The starting design is a nanobody modelled against the prolyl-tRNA editing protein ProX from Bacillota. Its CDR3 loop makes most of the contacts, lying against target strands and loops, with CDR1 and CDR2 in support.

Target: MLSKQDIYDLLDKHGIIYAPYAHSAVYTMEEMDALPIPHKELVVKNLFLRDDRKKVYYLVTLPGHKTVSFKMLANRIPSRPLSFASEEKLQELLMLQKGHVTPFGLLNDARQTVVMVFDKSLQGQRVGIHPLENNATVFLALDDLITLLEEHGNPVILCNLDVPLL

Starting nanobody: QLQLVESGGGLVQAGGSMRLSCAASGSISSYWMGWHRQAPGKQRELVAAILGDDTTYDDSVKGRFTISRDNTKNTVYLQMNSLKVEDTAVYYCARYDEWNNNADYWGQGTQVTVSS

Backbone model:
């Protein structure tokens, strides 16, 4: 099982520039917003989803205060209707707990079956994500993250996830 | 702290209908809300979830259960039709932060028992 330090070692090995920050464990965006760390506007949220047949699993990453429409996402992948995946499947496929969901979890996906979906609005930006553990946040360029995930073998999709606020 | 209180459970004959309610002590309008159930000896599983007009259902209840909400009353509903013995469980209401797949509040649950 990969650790937070294994993530840092991997980024160093690839010459990837990143900024790590240790903090108390966080489980909500409100807790994250309260932390005394820089660059909080770059922190993204990460959802682990599955189709209605529980056959295909998706990790969806979007700006922290944006809300995803599952109907729109299903149309744009395309996919079958989507729902939240179970905590048991999160642990089975990515070796993560709820509150720990992060794109780095795909490095635990031995079969490279989880589809990575990024909100297109993140293109060309840095993102803040957990290095497998929710007591740290790492800021790095999205392009470097995508390269790392594609080298691991997971499919990566950039998708327009804009949904008007209601 | 937000409180979620489920009601409407009880005993019902197979083929019957029941409506569960989840009253929230604060606003839920901008959050995914969900119903989970836990049968004896089984893990808690998502049954249905809602955000605005966007709904999702487990395959085992699709076409029989309908999730809805009334944001002016801060209440979420689960209409359960064509009930089966297999639907017997404690039903829990949850609010999702949706940040990193976390539900940040849970109700205490309401028992639904479906008899043959």
């Amino acid at each position: 099982m990969l650790s937070k330090q294994d993530i840092y070692d991997l980024l160093d090995k690839h010459g990837i520039i990143y900024a790590p920050y240790a903090h108390s464990a966080v489980y909500t965006m409100e807790e994250m917003d309260a932390l005394p760390i820089p660059h909080k506007e770059l922190v993204v949220k990460n959802l682990f989803l599955r189709d209605d047949r529980k056959k295909v699993y998706y990790l969806v990453t979007l700006p922290g205060h944006k809300t995803v429409s599952f109907k729109m996402l299903a149309n744009r992948i395309p996919s079958r209707p989507l729902s939240f995946a179970s905590e048991e499947k999160l642990q089975e496929l990515l070796m993560l707990q709820k509150g720990h969901v992060t794109p780095f979890g795909l490095l635990n996906d031995a079969r490279q079956t989880v589809v990575m979906v990024f909100d297109k609005s993140l293109q060309g930006q840095r993102v803040g994500i957990h290095p497998l553990e929710n007591n740290a946040t790492v800021f790095l360029a999205l392009d470097d993250l995508i390269t790392l995930l594609e080298e691991h073998g997971n499919p990566v999709i950039l998708c327009n996830l804009d949904v008007p606020l209601l | 702290q937000l409180q979620l209180v489920e009601s409407g459970g009880g005993l019902v004959q197979a083929g019957g209908s029941m409506r569960l309610s989840c009253a929230a002590s604060g606003s839920i309008s901008s959050y995914w809300m969900g119903w989970h159930r836990q049968a004896p000896g089984k893990q808690r599983e998502l049954v249905a979830a809602i955000l605005g007009d966007d709904t999702t259902y487990d395959d085992s209840v699709k076409g029989r259960f309908t999730i809805s909400r009334d944001n002016t009353k801060n209440t979420v509903y689960l209409q359960m039709n064509s009930l089966k013995v297999e639907d017997t469980a404690v039903y829990y209401c949850a609010r999702y932060d949706e940040w990193n797949n976390n539900a940040d509040y849970w109700g205490q649950g309401t028992q639904v028992t479906v008899s043959s």

Every structure here is computed, and every verdict on binding is a prediction from a modelled interface, not a measurement. Numbering runs sequentially along each chain, without an antibody scheme. Each mutant is made from the current lead, initially the starting design.

## Mutant 1

Is D54M+E98W+N100M a poorer binder than the current lead? Yes, it is predicted to be poorer. In the lead, Asp54 hydrogen-bonds to the backbone of target Phe70, Glu98 pairs with target Lys45, and Asn100 hydrogen-bonds to target Asn46. Hydrophobic replacements probably sacrifice these polar links, though the mutant's pose is uncertain.

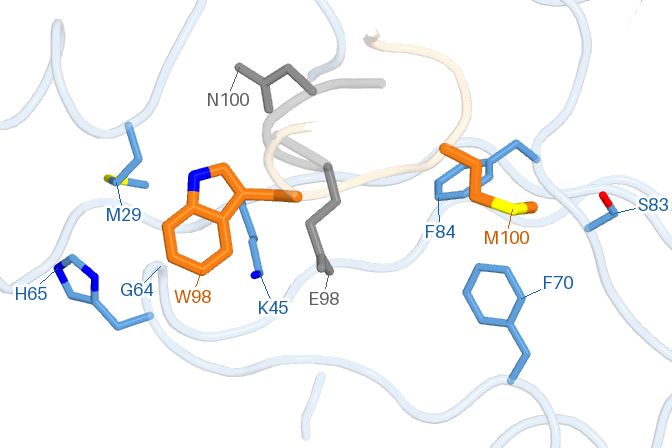
E98W+N100M on the earlier pose near target Lys45 and Phe70, with old side chains gray, new ones orange and target residues blue. In every panel, a dashed line is a polar contact in that particular model; the discussion ignores those that don't recur across predictions.

## Mutant 2

Does E98Y+W99H leave binding better or worse? Worse, by prediction. No reliable pose emerges, but tyrosine cannot keep the salt bridge to target Lys45, and histidine offers less surface than Trp99 spreads over target Tyr27, Met29 and His130. Either loss could matter.

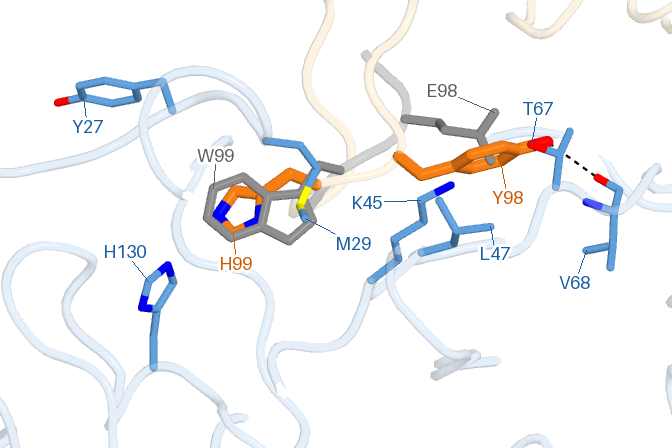
E98Y+W99H beside target Tyr27, Met29, Lys45 and His130.

## Mutant 3

True or false: D97S+N100I+N101E changes binding very little? False; predicted binding deteriorates. The original residues hydrogen-bond to target Met29, Asn46 and Phe48, respectively. The mutant cannot be placed with confidence, but isoleucine's side chain forms no hydrogen bonds, and glutamate may bring charge against hydrophobic target Leu47 and Val101.

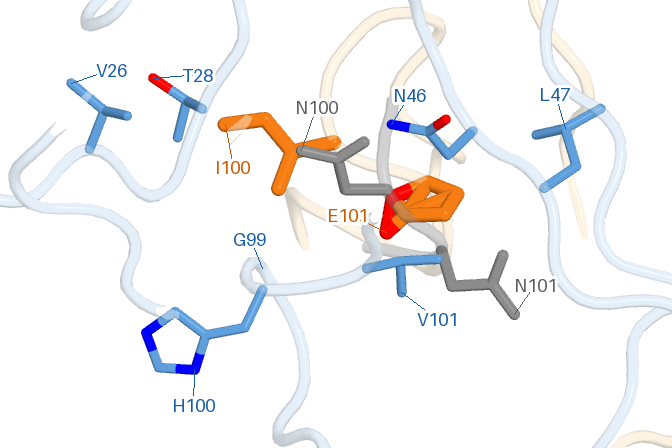
N100I+N101E near target Asn46, Leu47 and Val101.

## Mutant 4

Would T56Y+N101F make the binder better? Probably not; it looks worse in the model. Thr56 hydrogen-bonds to target Ser83, and Asn101 to the backbone of target Phe48. Bulky rings may fit these polar contacts badly, although there is no dependable pose to confirm it.

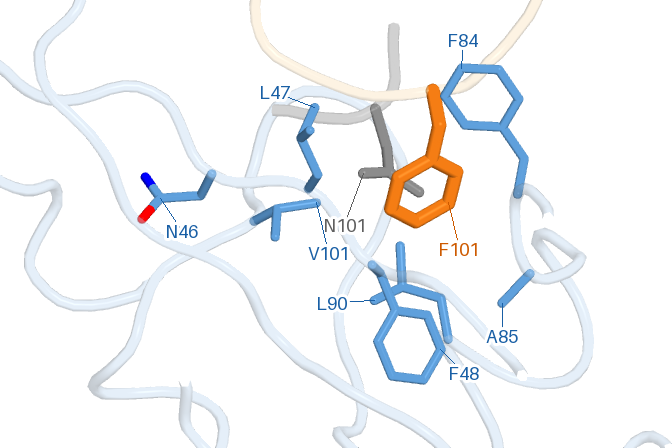
N101F among target Leu47, Phe48 and Val101.

## Mutant 5

How does E98D+W99M alter recognition of the target? Predicted recognition is about unchanged, so the lead stays. The shorter Asp98 still pairs with target Lys45. Met99 keeps target Thr28, Met29 and Met32 while giving up the rest of tryptophan's reach, suggesting that the large ring is dispensable.

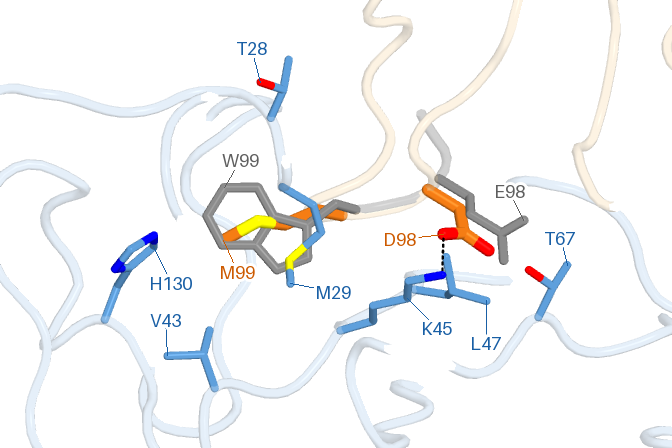
E98D+W99M beside target Thr28, Met29 and Lys45.

## Mutant 6

Is Y96L a poorer binder than the current lead? No, it is predicted to be better, and it becomes the lead. Tyr96 has no steady partner, whereas Leu96 rests against Phe84 on a target strand, a plausible hydrophobic match. Nearby, binder Glu98 gains contact with target Thr67 and a hydrogen bond to the backbone of target Val68.

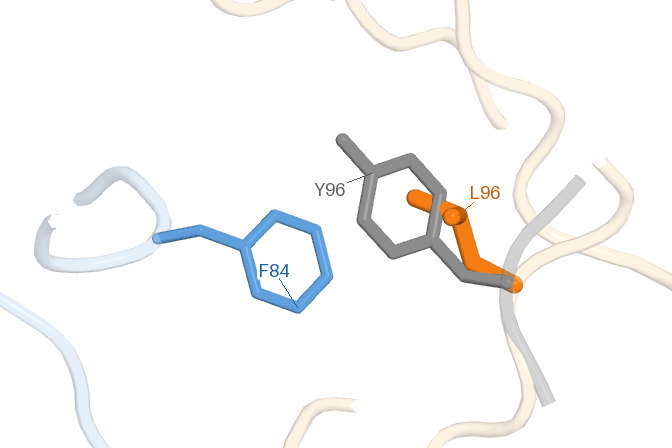
Y96L beside target Phe84.

## Mutant 7

Does D54V+E98Q leave binding better or worse? Far worse, the model predicts. Both edits remove a carboxylate: valine cannot copy Asp54's hydrogen bonds to the backbone of target Phe70 and Lys71, and glutamine cannot form a salt bridge with target Lys45. These are likely costs, but the pose is unresolved and neither edit is isolated.

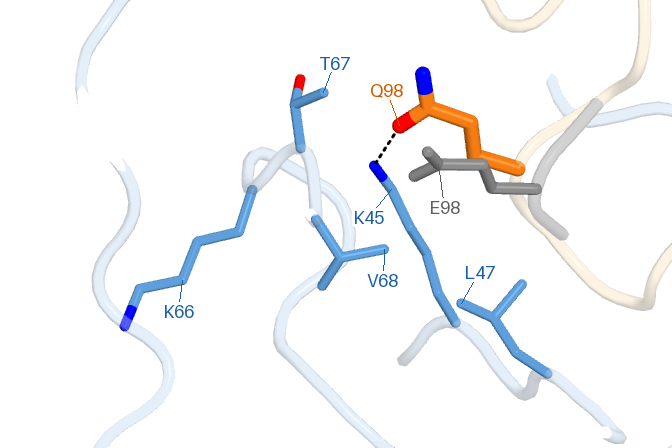
E98Q near target Lys45, Thr67 and Val68.

## Mutant 8

True or false: A49Y makes little difference? False; modelled binding declines. Ala49 only grazes target Phe84, and tyrosine makes fuller contact. However, binder Asp54 and Glu98 lose hydrogen bonds to the target backbone at Lys71 and Val68, so the added bulk may shift the nanobody.

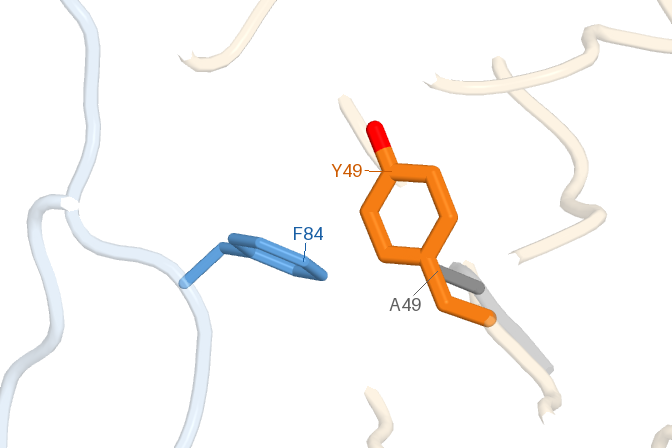
A49Y beside target Phe84.

## Mutant 9

Would W32M improve the binder? Probably not; the prediction is worse. Trp32 in CDR1 touches both Phe70 and Phe84 of the target. A slimmer, flexible methionine presumably spans those rings less well, though its placement is uncertain.

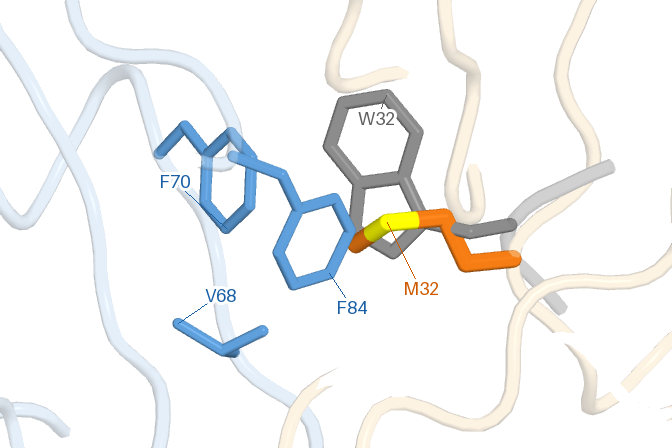
W32M near target Val68, Phe70 and Phe84.

## Mutant 10

How does D54E+N102S alter recognition? Computed recognition improves, and both edits carry forward. Glu54 keeps the bonds to the backbone of target Phe70 and Lys71 and adds one to target Ser69. Ser102, like the asparagine before it, bonds to the backbone of target Tyr27. The longer acid is a tempting explanation, but the edits are not tested separately.

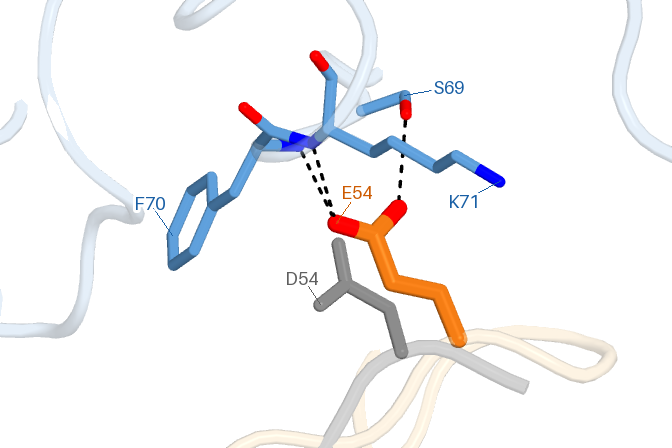
D54E beside target Ser69, Phe70 and Lys71.

## Mutant 11

Is A103W a poorer binder than the current lead? Yes, it is expected to be. Alanine scarcely reaches target Thr28, while tryptophan settles against target Phe84. Meanwhile, binder Asn100 loses hydrogen bonds to the backbone of target Asn46, which may outweigh the contacts gained.

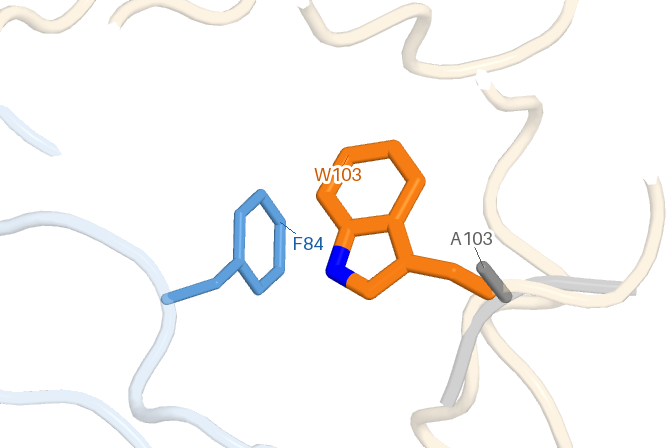
A103W beside target Phe84, with the old binder laid onto the new pose.

## Mutant 12

Does T56D leave binding better or worse? Neither; predicted binding is about equal, and the lead stays. Thr56 by now only brushes the target, whereas aspartate hydrogen-bonds to target Ser83 and the backbone of target Phe84. The cost of stripping water from a charge may cancel that gain.

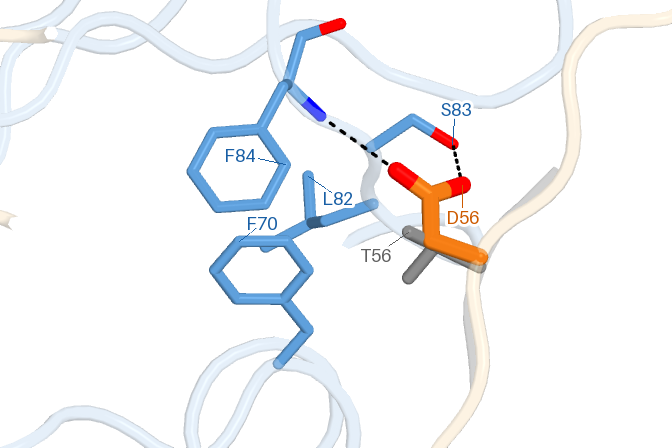
T56D near target Ser83 and Phe84.

## Mutant 13

True or false: L51Y+T56D hardly changes binding? False; predicted binding improves, and this becomes the lead. Leu51 touches only target Thr67, while the longer tyrosine also reaches target Ser69 and Leu166. Asp56 bonds as before, and binder Asp53 gains a salt bridge to target Lys71. Since T56D alone is neutral, Tyr51 seems responsible, alone or in concert with it.

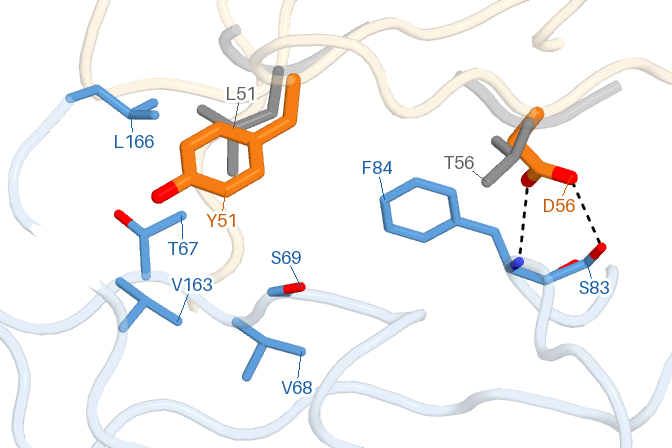
L51Y+T56D with target Thr67, Ser69, Ser83 and Leu166.

## Mutant 14

Would W99L+A103W+D104V make the binder better? Probably, yes, by prediction, and all three edits are kept. Leu99 covers less of the target than tryptophan, but its backbone and that of binder Glu98 now hydrogen-bond to target Asn46, which binder Asn100 releases. Trp103 meets target Phe84, Val104 adds target Tyr27 to the existing Thr28 contact, and binder Arg95 pairs with target Glu30. A103W alone fares worse, so its effect may depend on how the surrounding loop sits.

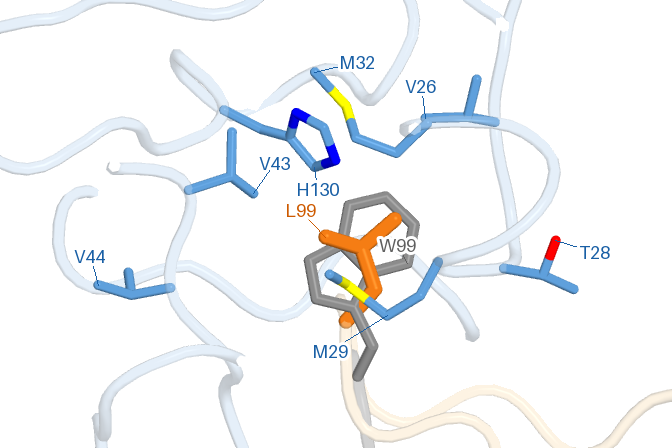
W99L near target Val26, Thr28 and Met29.

## Mutant 15

How does S102E+W103F alter recognition? Modelled recognition worsens. Binder position 102 leaves target Tyr27 for target Lys98 and Gly99, while Phe103 still meets target Phe84. The decline may reflect losses elsewhere: Arg95's salt bridge to target Glu30 and Glu54's hydrogen bond to target Ser69.

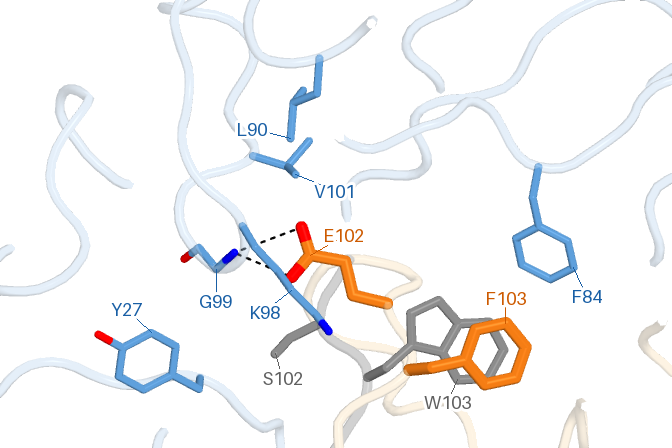
S102E+W103F with target Tyr27, Phe84, Lys98 and Gly99.

## The final design

Mutant 14 is the best overall and is predicted to bind far better than the start. It carries L51Y+D54E+T56D+Y96L+W99L+N102S+A103W+D104V.

Final nanobody: QLQLVESGGGLVQAGGSMRLSCAASGSISSYWMGWHRQAPGKQRELVAAIYGDETDYDDSVKGRFTISRDNTKNTVYLQMNSLKVEDTAVYYCARLDELNNSWVYWGQGTQVTVSS

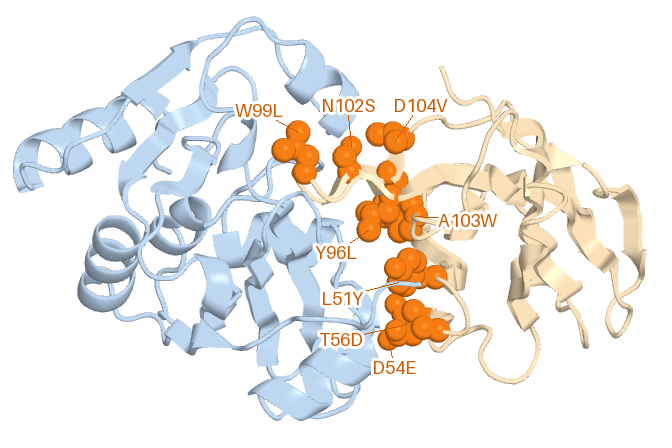
The final complex, with the target pale blue, the binder pale orange and side chains that differ from the start as orange spheres.

## What ProX wants from a binder

The predictions favor hydrophobic cover for target Phe84, supplied by binder Trp32, Leu96 and, in the final loop, Trp103. They favor an acid at binder position 98 facing target Lys45, glutamate at 54 against target Ser69 to Lys71, and tyrosine at 51 beside target Thr67. In CDR3, a medium-sized hydrophobic residue at 99 suffices, alongside backbone pairing with target Asn46 and hydrogen-bonding asparagines at 100 and 101.

They disfavor combinations that remove those acids or asparagines, methionine in place of Trp32, and tyrosine at 49. Extra bulk against target Phe84 appears to pay only when the surrounding hydrogen bonds are kept or replaced.